# Nanobody substitutions against 5-carboxymethyl-2-hydroxymuconate isomerase

Target, 5-carboxymethyl-2-hydroxymuconate isomerase from Alphaproteobacteria: MPHLSIQYSPQLDQSHDIKALCEQLGEVMVETGVFPRAGVRVRAFPAHHEFVADGHPDNAFVAMQAFVGAGRSLEDKQGAGSAIYAVAEAFFSDRLAGGHFLLSFEIFENDPALSWKRNTILPRLKVEAEPR

Starting nanobody, numbered sequentially along the chain: DVQLQESGGGSVQAGGSLTLSCTASGLSSGLRPLGWYRQAPGKERELIATIYSLGVANYKDSVQGRFIITRDNTGDNTKSTVTLQMNRLKPEDTAVYYCNTLDAYTERRTWGQGTRVTVSS

Structure prediction before any mutation:
Amino acid sequence: MPHLSIQYSPQLDQSHDIKALCEQLGEVMVETGVFPRAGVRVRAFPAHHEFVADGHPDNAFVAMQAFVGAGRSLEDKQGAGSAIYAVAEAFFSDRLAGGHFLLSFEIFENDPALSWKRNTILPRLKVEAEPR
Amino acid sequence: DVQLQESGGGSVQAGGSLTLSCTASGLSSGLRPLGWYRQAPGKERELIATIYSLGVANYKDSVQGRFIITRDNTGDNTKSTVTLQMNRLKPEDTAVYYCNTLDAYTERRTWGQGTRVTVSS
């Protein structure tokens, strides 16, 4: 049940297409083979209030967190994480070239005893993929 | 039907370069990662490079900085050519190199037949 959560500085909406970022991150998550397509979710939240590092008004951030189920090897998680992070790096390459930007990404593993899910998208996708 | 065909393998002395090519056909429009694996004698197959449809690439640490994966899609995105430029080759790079793709719908991998690379000291 993988999903990606993004918090970001609202000023970035003036210079970057955050919807396109979400779409690109969703695509690469599927392409890694670690995140089943039917469960992939990417969403971004502008920070209503923020403070970044020294408080300089040009400072902006993007913080991303992926949540994955248990049972994947460290190597698989590292490979997927590198691909996801590389997409974000490319998307924000202009901001990374300056001195007022923080990009971060972490992967968190869910405890299966503390995870609940009901997915109605998966059955629909299976029917659409089968011959009738 | 995804089909993968590798080429460009051969023998080279240490420090030399080779370029491997993989032609992928039968792809769904534009949305398949392509990768290179290798299998040295007596070893398991290992992933060494992946290129995603957006053009980002990942490398195994042992080849980072020496190998460059690139990708060129046809205009209709049902065919791709993936290239692995291998520089500063070492004897430990000797292996059979396999092109690979993942079908995001079925989560199945398709493999090429492999191309042999031999690096002599």

The structures here were modelled, and every effect on binding is a prediction drawn from them, not a measurement.

## Step 1: Y105D and E107G

Both substitutions were in the nanobody's CDR3, where Y105 lay against target R37 and E107 only grazed target P36. The modelled interaction got stronger, and this design became the baseline.

D105 formed a salt bridge with R37, while G107 made no lasting contact. Pairing the arginine with a carboxylate was the likely gain, though the two substitutions were not tested apart.

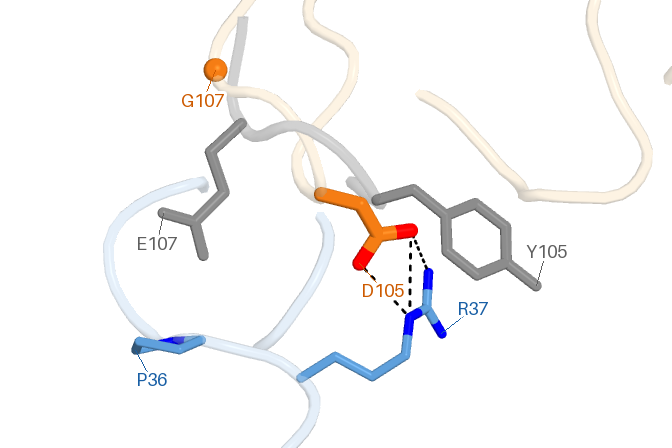
Y105D and E107G near target P36 and R37, with old side chains in gray, new ones in orange and target residues in blue. Dashes in these pictures mark polar contacts in a single prediction; a bond that most other predictions lack is treated as absent in the text.

## Step 2: P33F and S53I

In CDR1, P33 rested against target E31. In CDR2, S53 hydrogen-bonded to target E27 and E31, and also held E31 through its backbone. The variant ranked far below the baseline and was dropped.

No reliable pose emerged, so its contacts could not be read. Isoleucine cannot replace the serine hydroxyl's hydrogen bonds, and phenylalanine may have been too bulky for the proline's place.

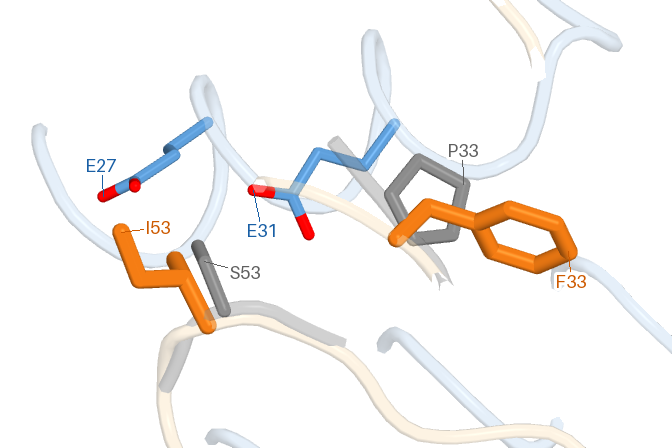
P33F and S53I near target E27 and E31, with the variant laid onto the earlier design's pose.

## Step 3: P33L and S53R

The same nanobody positions, P33 against target E31 and S53 bonded to target E27 and E31, now took leucine and arginine. The modelled interaction was much weaker, and the baseline stayed.

Again the model found no convincing placement. Arginine should suit a pair of glutamates, so suspicion fell on the loss of the compact, rigid proline, which this step shared with the previous one.

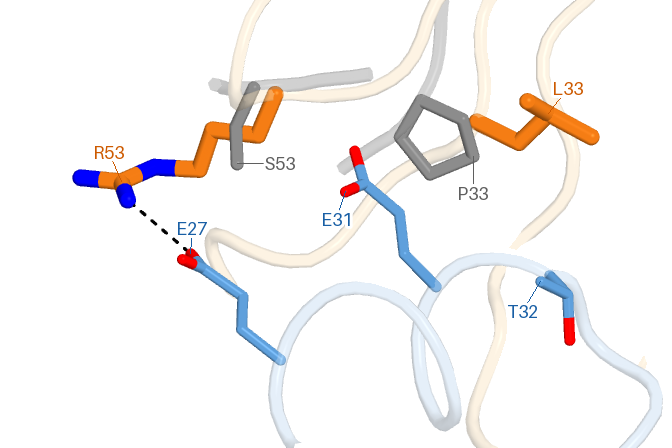
P33L and S53R beside target E27, E31 and T32.

## Step 4: L54R and D105S

CDR2's L54 touched target Q24 and V87, and CDR3's D105 held the salt bridge to target R37. This pair ranked lower and was not kept.

R54 still met Q24 and gained a salt bridge with target E27, but left V87. S105 had no stable partner, and nanobody A104 lost its contact with target V30. The new charge pair apparently did not make up for the old one and the lost nonpolar packing.

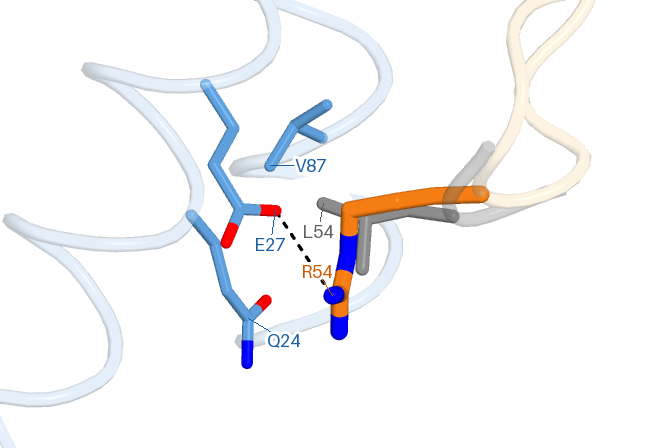
L54R with target Q24, E27 and V87.

## Step 5: Y52L and N58D

Y52 in CDR2 lay across target V28, E31, T32 and A83. Nearby, N58 hydrogen-bonded to the backbone of target G79 and touched target S82. The design fell far down the ranking, leaving the baseline in place.

Its pose was too uncertain to interpret. Leucine may have covered the tyrosine's broad footprint poorly, and aspartate would have brought a charge to an uncharged patch. Either could have contributed.

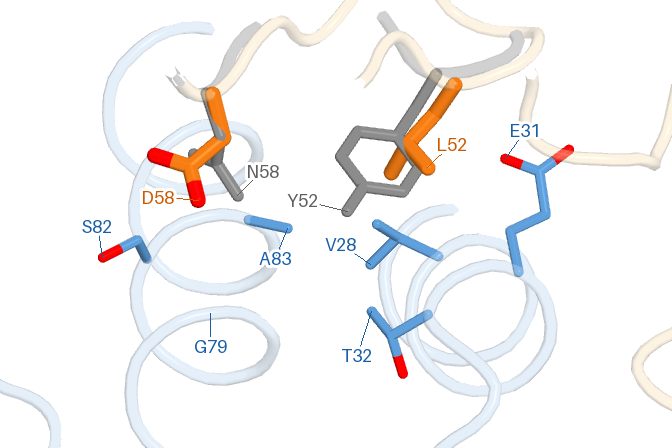
Y52L and N58D among target V28, E31, T32, G79, S82 and A83.

## Step 6: S53R and L102Q

Nanobody S53 was hydrogen-bonded to target E27 and E31, while CDR3's L102 brushed target E31, T32 and G33. With both replaced, the modelled interaction strengthened, giving a new baseline.

R53 lay along E27, formed a salt bridge with it and kept the backbone hydrogen bond to E31. Q102 had no persistent contact. Elsewhere, framework R71 gained a salt bridge with target E31, and nanobody N58 came off target S82. Matching the acidic patch with arginines probably helped, although L102Q may have shared the credit. Since R53 was accommodated here, P33L became the likelier cause of the loss in step 3.

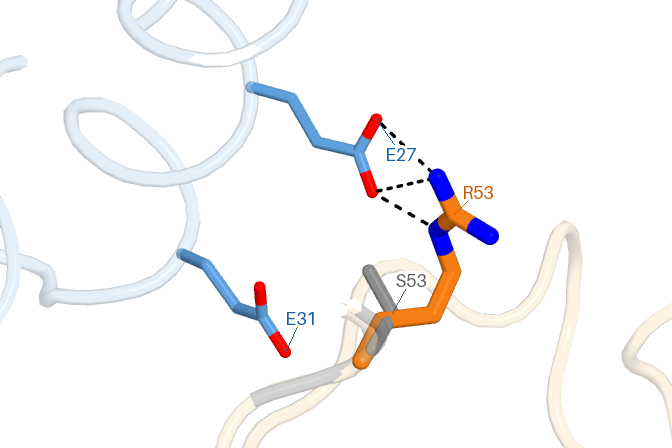
S53R next to target E27 and E31.

## Step 7: Y52N and V56F

Within CDR2, Y52 covered target V28, E31, T32 and A83, and V56 sat against target A86 and V87. The ranking hardly moved, and the baseline was retained.

The nanobody took a different pose. N52 hydrogen-bonded to the backbone of target G79, and F56 spread over target G79, S82, A83 and A86. The new ring may have compensated for the lost one, so this did not show that Y52 was dispensable in the original pose.

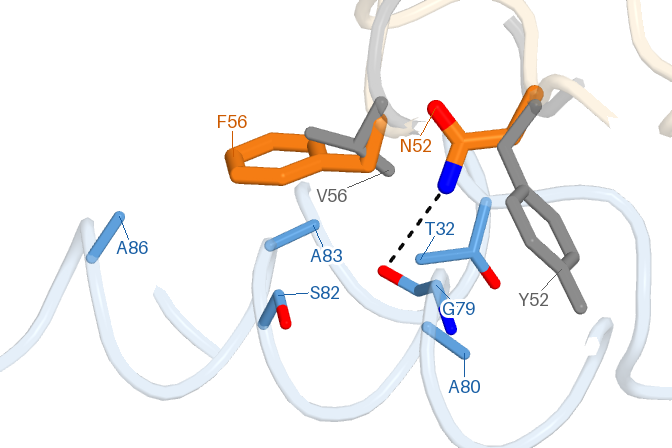
Y52N and V56F near target T32, G79, A80, S82, A83 and A86, with the old binder laid onto the new pose.

## Step 8: R32F and N58L

CDR1's R32 made only glancing contact with target E31, and CDR2's N58 hydrogen-bonded to the backbone of target G79. The modelled interaction became much stronger, and both substitutions entered the baseline.

L58 gave up the hydrogen bond and settled against target S82 and A83. These small helix residues plausibly offered a better surface for a nonpolar side chain than for an amide. F32 remained at the margin of target E31, so the contacts did not explain any part it played.

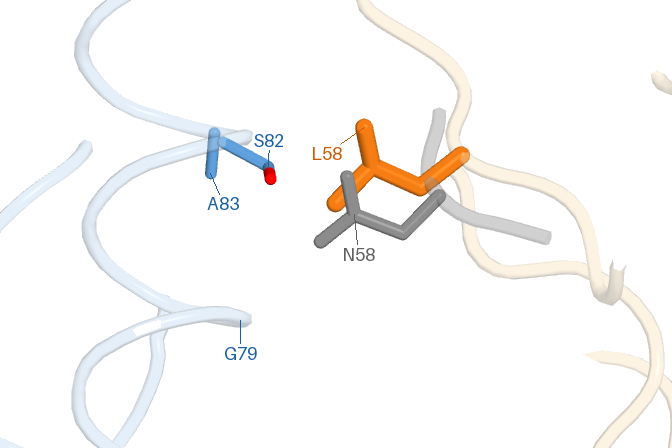
N58L beside target G79, S82 and A83.

## Step 9: P33H and A104G

Nanobody P33 sat against target E31, and CDR3's A104 against target V30 and E31. A large drop in rank followed, and neither substitution was kept.

H33 hydrogen-bonded to the backbone of target E31 and T32 and leaned on T32. G104 only skimmed target G33, V34, F35 and P36. The added hydrogen bonds seemingly counted for less than the alanine's packing and the shape that proline and alanine gave their loops.

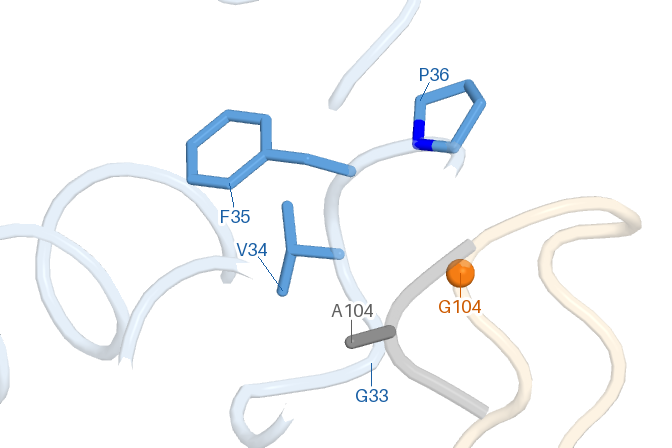
A104G near target G33, V34, F35 and P36, with the old binder laid onto the new pose.

## Step 10: Q102F and A104G

In CDR3, Q102 had no regular partner, whereas A104 touched target V30 and E31. The modelled interaction weakened sharply, so the baseline stood.

F102 reached target T32, and nanobody L54 picked up target E27, but G104 was only loosely in touch with target V30, E31 and G33. Removing the alanine's methyl group probably cost a close fit and made the loop more flexible.

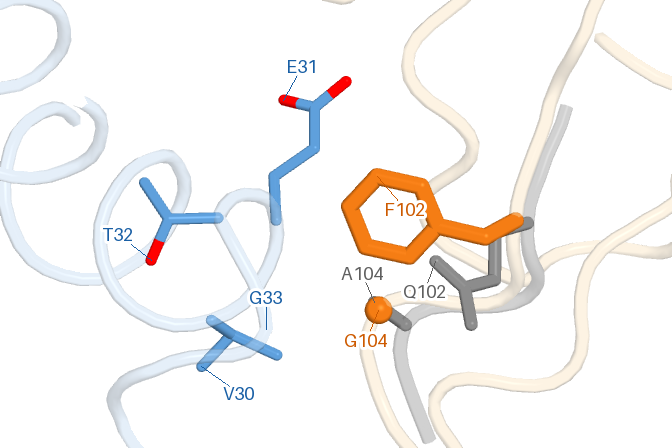
A104G and Q102F with target V30, E31, T32 and G33.

## Step 11: A104G and G107R

Nanobody A104, resting on target V30 and E31, was changed along with G107, which had no consistent contact. This variant ranked much lower and was set aside.

R107 hydrogen-bonded to the backbone of target G33, while G104 again made only faint contacts. A104G had now accompanied a large loss with three different partners. That pointed strongly to the alanine's importance, though it was never changed alone.

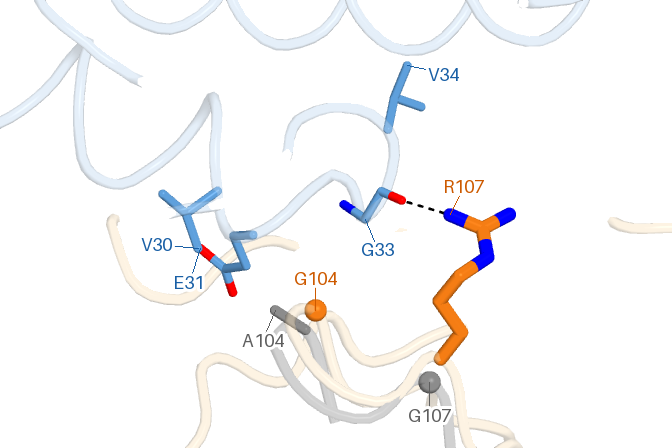
A104G and G107R beside target V30, E31, G33 and V34.

## Step 12: L31T and P33K

In CDR1, L31 stretched across target E27, V30 and E31, and P33 adjoined target E31. The result was a far weaker modelled interaction, and the baseline was unchanged.

T31 kept target E31 and hydrogen-bonded to target R37, but lost E27 and V30. K33 bonded to the backbone of target T32 and formed no salt bridge. Polar bonds again appeared to be a poor exchange for close packing. Every replacement of P33 had come with a large loss, always alongside another substitution.

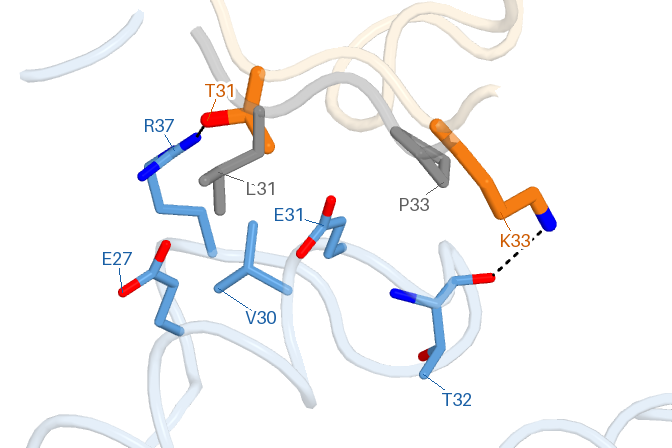
L31T and P33K among target E27, V30, E31, T32 and R37.

## Step 13: L31I and R53N

Nanobody L31 contacted target E27, V30 and E31, while R53 had its salt bridge to target E27 and backbone hydrogen bond to target E31. The design ranked below the baseline and was not carried forward.

I31 retained E27 and E31 but missed V30. N53 preserved the backbone bond and met E27 with a neutral hydrogen bond. Isoleucine's different branching, the lost charge pair, or both could account for the decline.

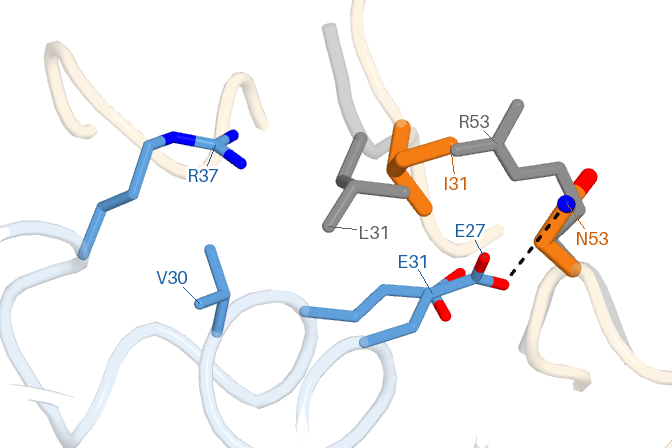
L31I and R53N near target E27, V30, E31 and R37.

## Step 14: L31F and D105M

CDR1's L31 lay over target E27, V30 and E31, and CDR3's D105 paired with target R37. The modelled interaction got weaker, and the baseline held.

F31 kept the leucine's partners, and nanobody L54 gained contact with target E27. M105 lay against R37 without a salt bridge. As with tyrosine and serine, an uncharged residue here seemed to serve less well than aspartate, though F31 may also have cost something.

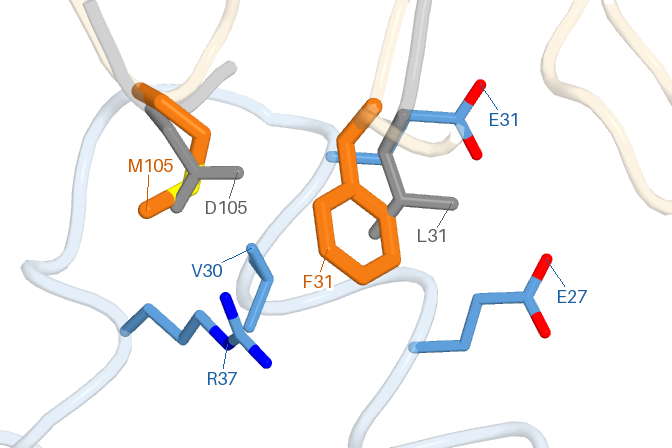
L31F and D105M with target E27, V30, E31 and R37.

## Step 15: L31F and L54I

Two nanobody leucines were replaced: L31, on target E27, V30 and E31, and L54, on target Q24 and V87. The combination ranked lower and was discarded.

F31 extended its contacts to target R37, but nanobody A104 lost target V30, perhaps crowded by the ring. I54 touched Q24 and, like arginine earlier, failed to reach V87. Leucine's shape appeared to matter beyond its nonpolar character.

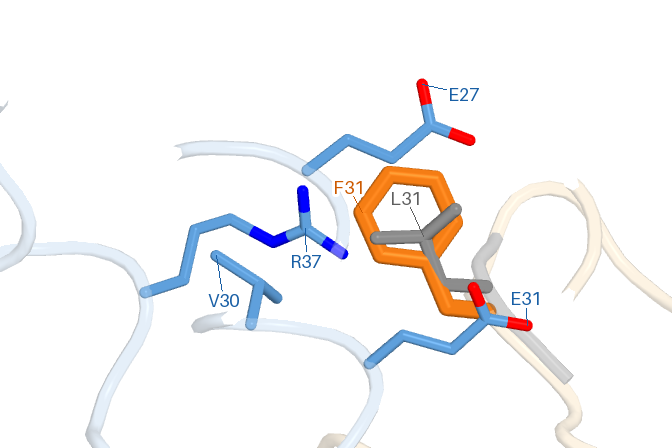
L31F beside target E27, V30, E31 and R37.

## Step 16: L58M and A104T

CDR2's L58 rested on target S82 and A83, and CDR3's A104 on target V30 and E31. These substitutions weakened the modelled interaction and were not adopted.

M58 and T104 kept the same partners, so the contacts alone did not explain the loss. Methionine's flexibility or threonine's extra bulk and polarity may have made for a poorer fit.

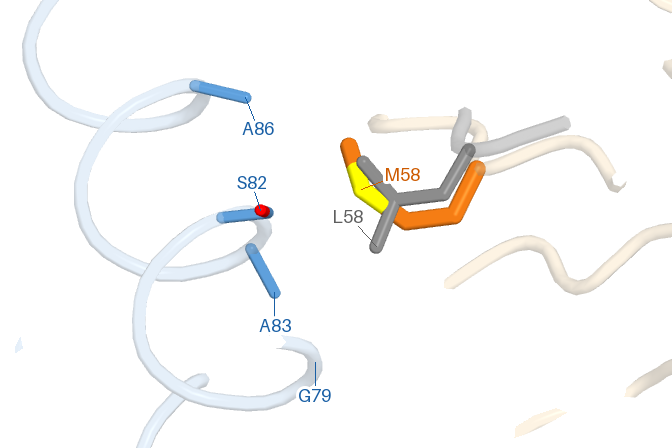
L58M near target G79, S82, A83 and A86.

## The resulting design

The best design was the baseline from step 8, carrying R32F, S53R, N58L, L102Q, Y105D and E107G. It ranked far above the starting nanobody, and its interface was predicted with confidence.

Final sequence: DVQLQESGGGSVQAGGSLTLSCTASGLSSGLFPLGWYRQAPGKERELIATIYRLGVALYKDSVQGRFIITRDNTGDNTKSTVTLQMNRLKPEDTAVYYCNTQDADTGRRTWGQGTRVTVSS

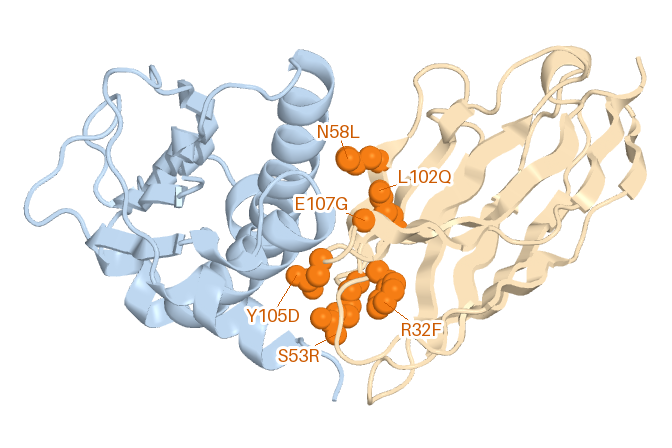
The whole final complex, with the target in pale blue, the binder in pale orange and side chains that differ from the start as orange spheres.

## What the predictions favored

The predictions favored close packing against two helical stretches of the target, Q24 to T32 and G79 to V87. Nanobody Y52 spanned both, as did L54 between target Q24 and V87. Nonpolar side chains suited the second stretch, with nanobody V56 on target A86 and V87 and L58 on target S82 and A83. Around target V30 and E31, the preferred nanobody residues were leucine at 31, proline at 33 and alanine at 104.

Charge was favored where it met a specific partner: nanobody R53 with target E27, framework R71 with target E31, and nanobody D105 with target R37. Nanobody F32, Q102 and G107 came along in improving pairs but made little or no contact, leaving their own value uncertain.

Because substitutions came in pairs, individual preferences remained inferences. The models argued most clearly against replacing nanobody P33 or putting glycine at 104. They also disfavored removing the charge at 53 or 105, exchanging the leucines at 31, 54 and 58 even for similar residues, and giving up established packing at 31, 33 or 54 for a new polar bond.